# Side-chain replacements in a minibinder against arylesterase

A tryptophan on one helix of the target, an arylesterase from Pseudomonadota, lay at the centre of the site occupied by a 65-residue minibinder.

Target sequence: MTKIHRQTAGNQFNKTKPLFKLSFAVLFVLSLLSCESQQEAGNPNQQLAQTAQQTTQDVNEAQSVKHEFFTILALGDSLTEGLGVKQDGNYPALLQQALHQQGYPQVKVINSGLSGETSSGLKNRLDWVLQLKPDLTILNIGANDAMRGLPLKLTTDNINNIIERIQAANSQVVLAGMQIYDNLGQEYVVGFKDMYPKLAKQHDLLMIPFFLEHVAGDPKLNQADMIHPTAAGYEIIVERNVLPTVLPLIKPLNN

Starting binder sequence: MIDELVSILKNSKDIKERFNAFQKLKKELPKEQFLEVLEELLESGEIDEPQAGYVQAVYDYTKAQ

Co-folded model of the target and the binder:
């Protein structure tokens, strides 16, 4: 019945009745929009009927779309943006498709990946993207910090700040854990890996233990750079790593 | 097309429209033309501080690519 909408009540887990009926506001809004129709020369009765039909259709579409969406913000770097992969093959698009196939057509996944971005860069743009008022944010950041050899404390403090600001904007957070190869010494590698579960525990977050699990190091699942997944790699990331963590947070939307 | 999308970025009160306009500009424009649009937006003084921060981040990381 209902296309994906934003919640009208603003409660993610207790909006259990997406089966609620078309509201009376739908019909009245469509009627008011008919007054703004710029009718050209022609039969007045046909113009009025066409305007009323179009107005009714516009309001129904807006209500079904706006009132029932649950918005997931996919926030991060090139792994989120889908560098080198078509838009329908990146993980945000595949996650939305998988959730729709699981019976959650009200879920919309917004891709806010920015290739090359560090945790410092993400901090600087966060206020704008949070205006999208996501219900859930999947945060995958920090790998570019590590590739640049940035101090681990800086990365940790930045991600802590980002999590706090997302939560203050009334979004749940799923943290995506990352690992790096040993180019910076074992103390850094271990500290980087362990940063994510420490932050997840500190903020009481569900966590994807390793975003690239089952994909990292496989030349069939990565592009020539051995860093960025192919579309086939993203299918595995979504099916095996992302969806299992996210789905428990989505299931309450239907009951 | 470009002029319409830029007008949305400057004038729309709907954040989803502005987000979609950014995504469409990035998708449809060659890199250098996209950077020119972003630079003009930053110089215009016609976007608020959160949007300017977002535009600056996109500019910096796109240019570095």

All structures and effects described here were predicted computationally, and none was checked by experiment.

In the starting complex, target Trp128 was surrounded by Ile15, Phe19 and Phe22 from binder helix 2 and by Pro50, Gln51 and Tyr54 from binder helix 4. Helix 2 also reached the target strand running from Ile110 to Gly113, as well as target Glu81 and Gln87. The end of helix 4 lay against the target loop from Leu114 to Thr118. Each mutant carried one replacement in the binder and was compared with the parent sequence, meaning the best design at that point.

## Helix 2 and the C-terminal end

Replacement of lysine 16 with glutamine gave a much lower predicted affinity. Binder Lys16 had only grazed target Leu132, yet the mutant could not be placed on the target with confidence. So marginal a contact did not explain the size of the effect.

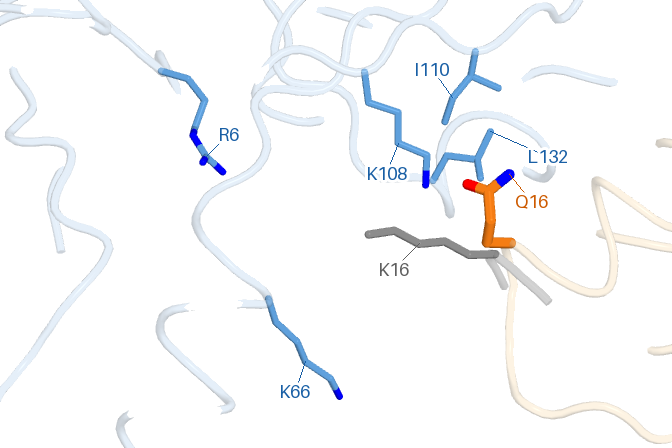
Lysine 16 to glutamine, with the old side chain in gray, the new one in orange, and target residues including Lys108, Ile110 and Leu132 in blue. Only one of the repeated predictions is pictured each time, with dashes for its possible hydrogen bonds; some don't hold up in repeat predictions, and the text doesn't count them.

Predicted affinity was also far lower for phenylalanine 22 to tryptophan. The phenyl ring had rested against target Trp128, and no reliable complex was obtained with the indole. The space beside Trp128 may have been unable to accept a larger ring.

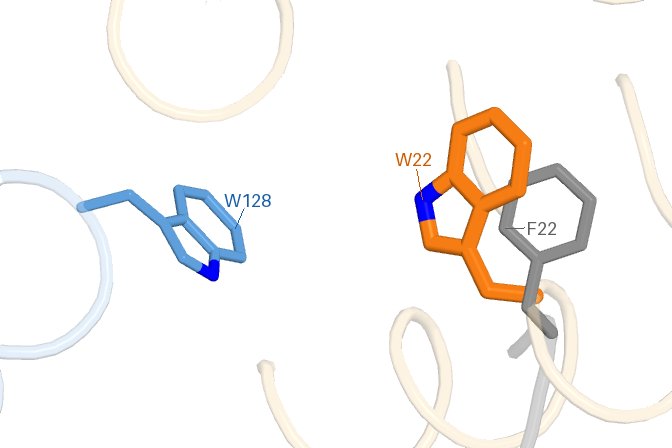
Phenylalanine 22 to tryptophan, beside target Trp128.

Changing glutamine 65 to histidine lowered predicted affinity sharply. The binder's last residue had formed a hydrogen bond with the backbone of target Ser115, whereas the mutant had no well-defined binding mode. A shorter, stiffer imidazole might not reproduce the reach of the glutamine amide.

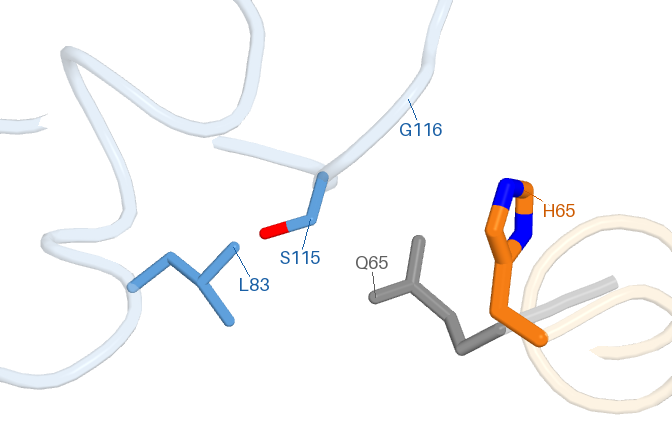
Glutamine 65 to histidine, overlaid on the parent pose near target Leu83, Ser115 and Gly116.

The phenylalanine 22 to isoleucine mutant had a much lower predicted affinity. Its placement was uncertain once the ring facing target Trp128 was gone. Since both a larger aromatic and a branched aliphatic side chain fared poorly, the position appeared to depend on the size and flat shape of phenylalanine.

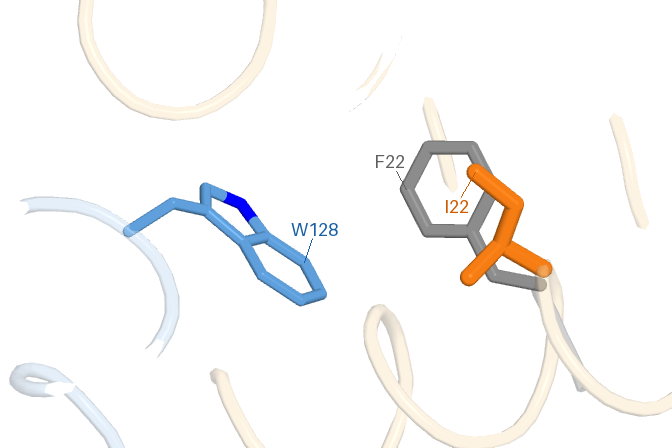
Phenylalanine 22 to isoleucine, overlaid on the parent pose beside target Trp128.

With tyrosine 61 changed to leucine, predicted affinity was essentially unchanged. Leucine still lay against target Leu114, Gly116 and Glu117, but lacked the tyrosine's contact with Gly121 and its hydrogen bond to Thr118. The binder shifted, and its Lys27 left target Gln87. Nonpolar coverage of the loop seemed sufficient here, although the replacement offered no advantage and was not kept.

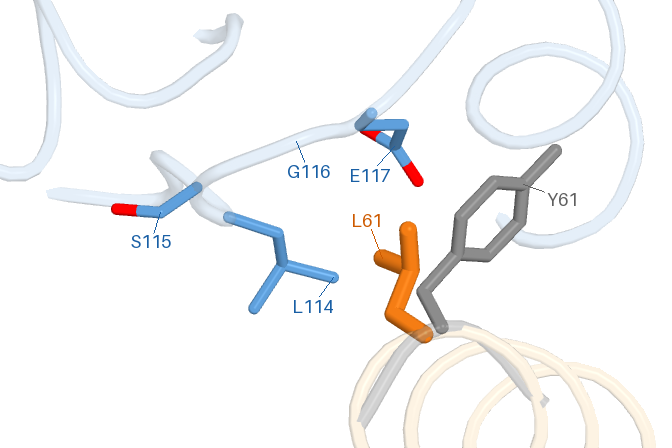
Tyrosine 61 to leucine, with target Leu114, Ser115, Gly116 and Glu117.

A far lower predicted affinity followed the change of glutamine 23 to leucine. Glutamine had been hydrogen-bonded to the backbone of target Asn111, and the mutant yielded no dependable pose. A nonpolar side chain may have been poorly suited to the polar edge of this strand.

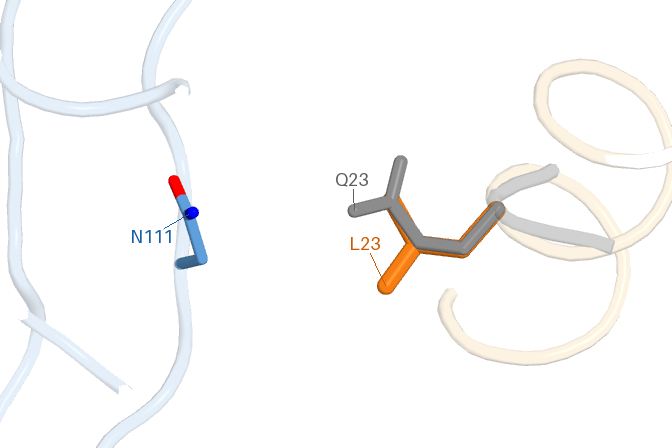
Glutamine 23 to leucine, overlaid on the parent pose near target Asn111.

For isoleucine 15 to arginine, predicted affinity was much lower. Isoleucine had nestled among target Trp128, Gln131 and Leu132, but with arginine the binder's position could not be established. The likely cause was a long, charged side chain on a largely hydrophobic patch.

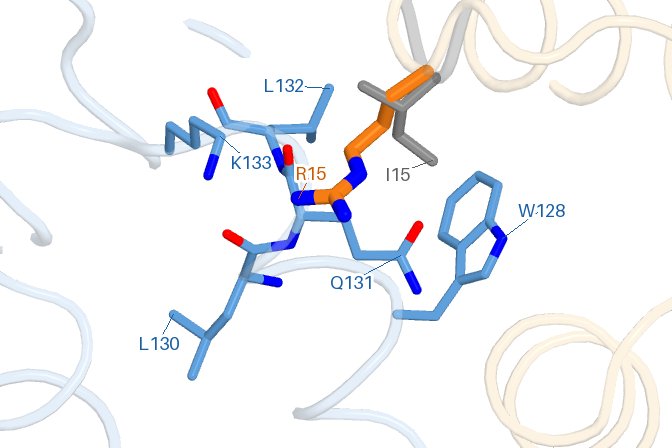
Isoleucine 15 to arginine, overlaid on the parent pose near target Trp128, Gln131 and Leu132.

Shortening phenylalanine 19 to alanine greatly lowered predicted affinity. The ring had bridged Ile110 on the target strand and Trp128 and Leu132 on the target helix. A methyl group presumably could not fill that space, and no convincing complex emerged. The starting design therefore remained the parent sequence.

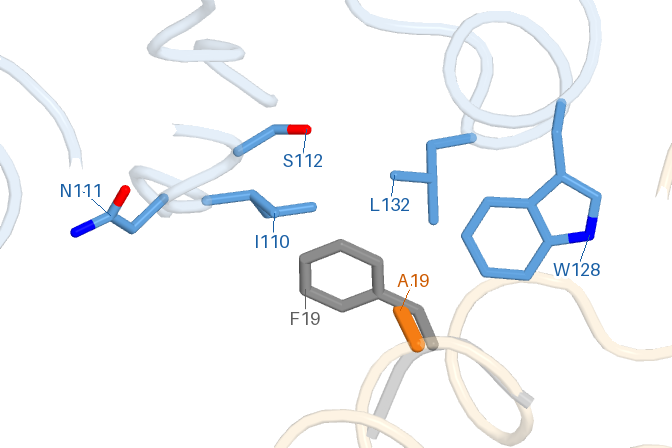
Phenylalanine 19 to alanine, overlaid on the parent pose with target Ile110, Trp128 and Leu132.

## The polar rim and the groove between strand and helix

Changing lysine 27 to arginine gave a much higher predicted affinity. Lysine had simply rested against target Gln87, while arginine kept that contact and added a hydrogen bond, for which its guanidinium group is well suited. The binder also moved. Its Arg18 met target Trp128, its Lys26 hydrogen-bonded to the backbone of target Gly113, and its Tyr54 hydrogen-bonded to target Ser112.

In exchange, hydrogen bonds from binder Arg18 to target Gln131 and from binder Gln51 to target Trp128 were lost, as was the contact of binder Tyr54 with target Val129. The gain may thus have reflected the overall repositioning as well as the local bond. This mutant became the parent sequence.

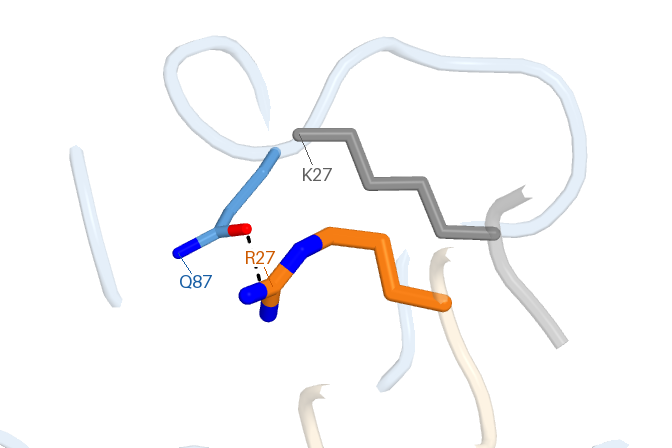
Lysine 27 to arginine, beside target Gln87.

On that background, isoleucine 15 to phenylalanine made predicted affinity far lower. The ring touched the same target residues, Trp128, Gln131 and Leu132, but the pose changed. Binder Arg18 lost contact with target Trp128, and binder Tyr54 lost its bond to target Ser112. The added bulk probably displaced the binder from a better fit.

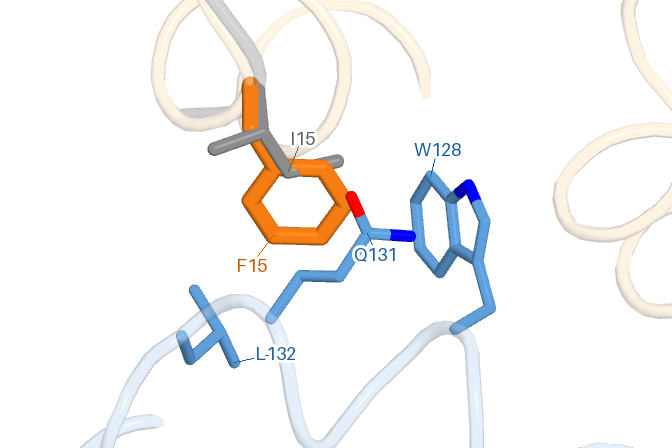
Isoleucine 15 to phenylalanine, with target Trp128, Gln131 and Leu132.

Predicted affinity fell steeply on changing lysine 26 to isoleucine. The lysine had made a salt bridge with target Glu81 and a hydrogen bond to the backbone of target Gly113. An isoleucine side chain can form neither, which plausibly explained why the mutant could not be positioned reliably.

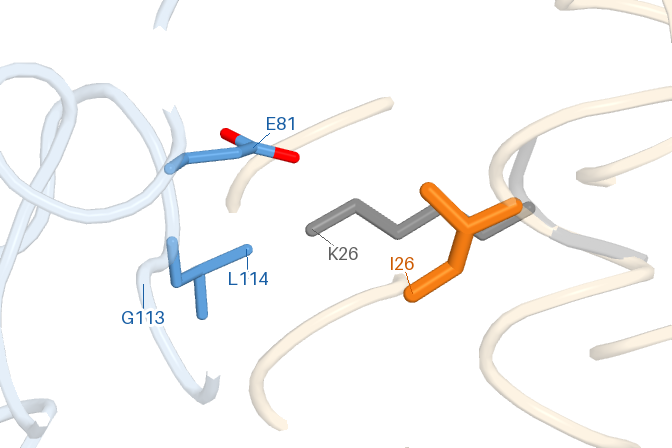
Lysine 26 to isoleucine, overlaid on the parent pose near target Glu81, Gly113 and Leu114.

The phenylalanine 19 to tyrosine mutant had a higher predicted affinity. Its ring stayed against target Ile110, Trp128 and Leu132, and it gained hydrogen bonds to target Ser112 and the backbone of Asn111. The hydroxyl apparently satisfied polar groups on the strand without sacrificing hydrophobic contact.

As the pose adjusted, binder Tyr54 regained target Val129 and released Ser112, and binder Tyr61 added a bond to the backbone of target Thr118. Binder Gln23 and Lys26 lost their bonds to the target backbone, so neither bond was indispensable in this setting. Tyr19 was carried forward with Arg27.

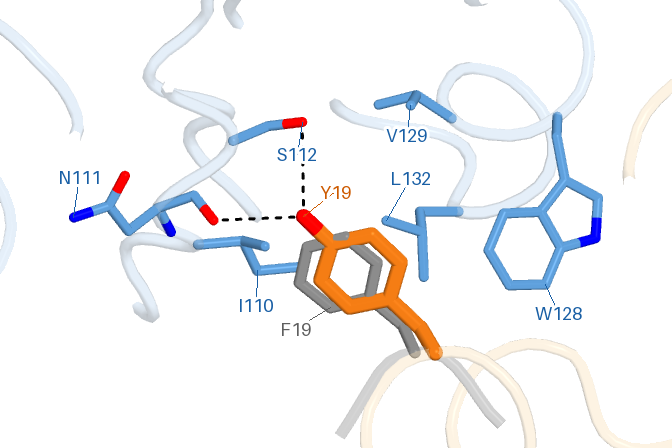
Phenylalanine 19 to tyrosine, with target Ile110, Asn111, Ser112, Trp128 and Leu132.

When tyrosine 19 was changed to histidine, predicted affinity was much lower. The tyrosine had linked the target's strand and helix, whereas the mutant gave no trustworthy arrangement. Histidine can form hydrogen bonds, but its smaller, more polar ring probably could neither reach target Ser112 nor cover the hydrophobic groove as well.

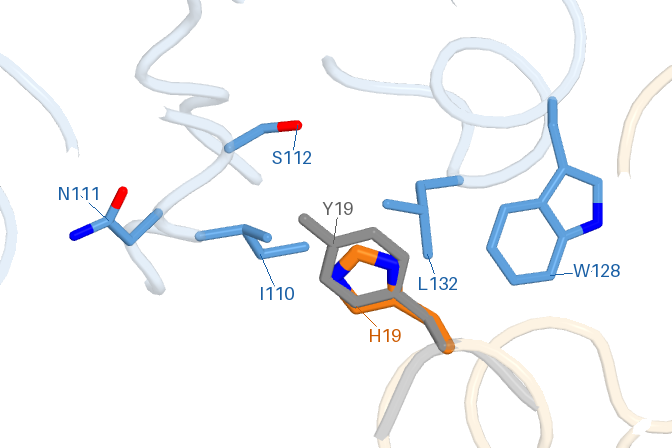
Tyrosine 19 to histidine, overlaid on the parent pose with target Ile110, Asn111, Ser112, Trp128 and Leu132.

## The Trp128 helix and the adjoining loop

Predicted affinity was higher for alanine 57 to threonine. Alanine had touched only target Arg125, and threonine extended the contact to target Gly121, with no changes elsewhere. The slightly larger side chain seemed to fill a small gap against the target helix. Thr57 joined Tyr19 and Arg27 in the parent sequence.

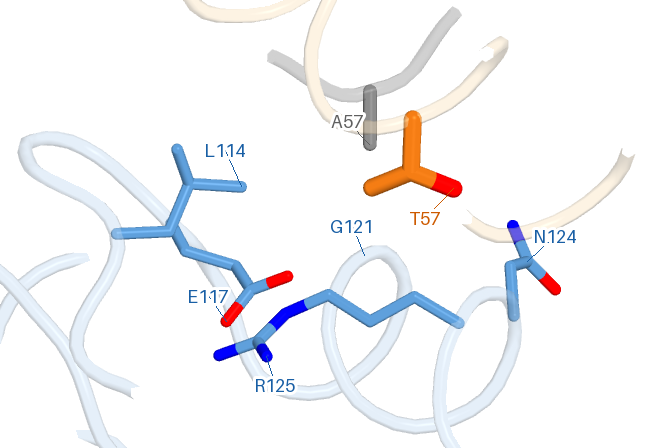
Alanine 57 to threonine, near target Gly121, Asn124 and Arg125.

Changing arginine 18 to aspartate left predicted affinity about the same. Both residues contacted target Trp128. In the shifted pose, binder Lys26 recovered its bond to the backbone of target Gly113, and binder Pro50 met target Gln131. Tolerance of a charge reversal suggested that the positive charge contributed little here, and the parent sequence was retained.

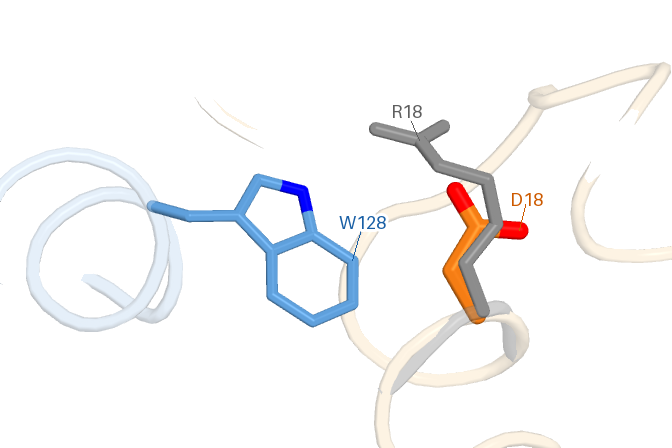
Arginine 18 to aspartate, beside target Trp128.

The change of tyrosine 19 to methionine resulted in a lower predicted affinity. Methionine kept target Trp128 and Leu132 and reached Val129, but gave up Ile110 and the hydrogen bonds to Asn111 and Ser112. A flexible hydrophobic chain thus appeared to serve the helix side of the groove while leaving the strand unengaged.

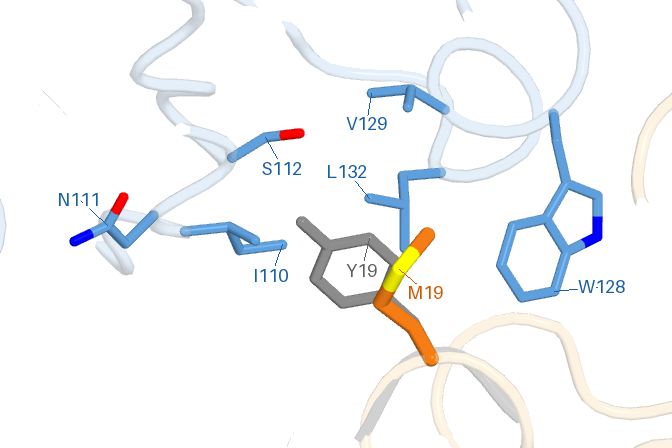
Tyrosine 19 to methionine, with target Ile110, Asn111, Ser112, Trp128, Val129 and Leu132.

For tyrosine 61 to aspartate, predicted affinity was far lower. Of the tyrosine's contacts, only that with target Leu114 survived, and the hydrogen bonds to target Thr118 were gone. The new carboxylate also sat close to target Glu117. Because leucine had been tolerated in an earlier parent sequence, charge repulsion and reduced coverage were likelier causes than the missing bonds.

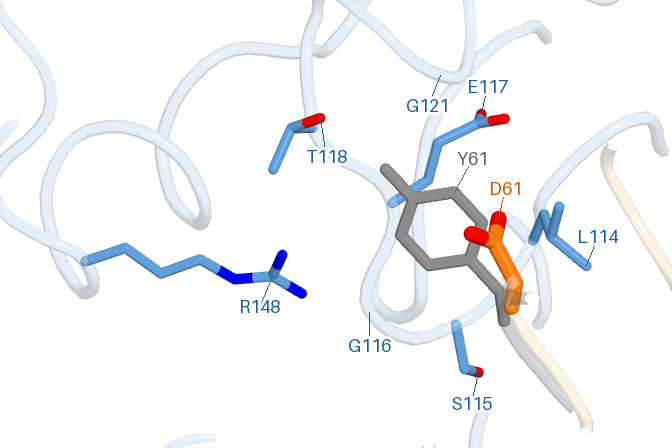
Tyrosine 61 to aspartate, near target Leu114, Gly116, Glu117, Thr118 and Gly121.

Converting tyrosine 54 to valine lowered predicted affinity greatly. Valine still touched target Arg125 and Trp128 but no longer reached Val129. The binder moved, separating its Arg18, Pro50 and Thr57 from target Trp128, Asp127 and Arg125, respectively. The large ring may have set the seating of the binder along the whole target helix.

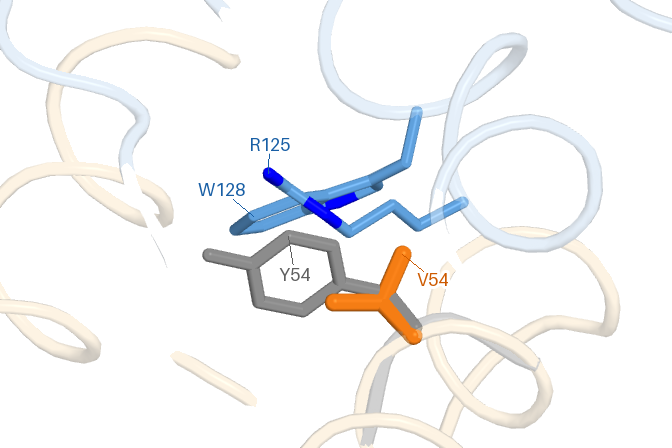
Tyrosine 54 to valine, with target Arg125 and Trp128.

## The interface as a whole

The best design combined lysine 27 to arginine, phenylalanine 19 to tyrosine and alanine 57 to threonine. Its predicted affinity was much higher than that of the starting design, and its interface was modelled with confidence.

Final binder sequence: MIDELVSILKNSKDIKERYNAFQKLKRELPKEQFLEVLEELLESGEIDEPQAGYVQTVYDYTKAQ

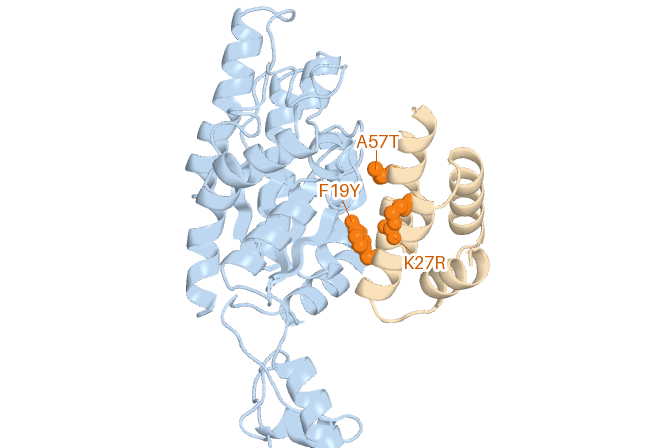
The final complex, with the target in pale blue, the binder in pale orange, and the side chains that differ from the start as orange spheres.

The predictions favored a closely fitted hydrophobic surround for target Trp128, built from binder Ile15, Tyr19, Phe22 and Tyr54 and flanked by Pro50 and Gln51. Position 19 did best with an aromatic ring that could also hydrogen-bond to the target strand. Along helix 4, threonine was preferred to alanine at 57, and either tyrosine or leucine at 61 covered the target loop.

At the rim, the models favored binder Lys26 opposite target Glu81, glutamines at 23 and 65, and, for unclear reasons, lysine at 16. Arginine was preferred at 27, although its bond to target Gln87 was not among the contacts in the final model. Binder position 18 accepted either charge.

The predictions argued against charge or extra bulk at binder position 15, a differently shaped side chain at 22, smaller or non-aromatic residues at 19 and 54, nonpolar replacements at 23 and 26, and a negative charge at 61 beside target Glu117.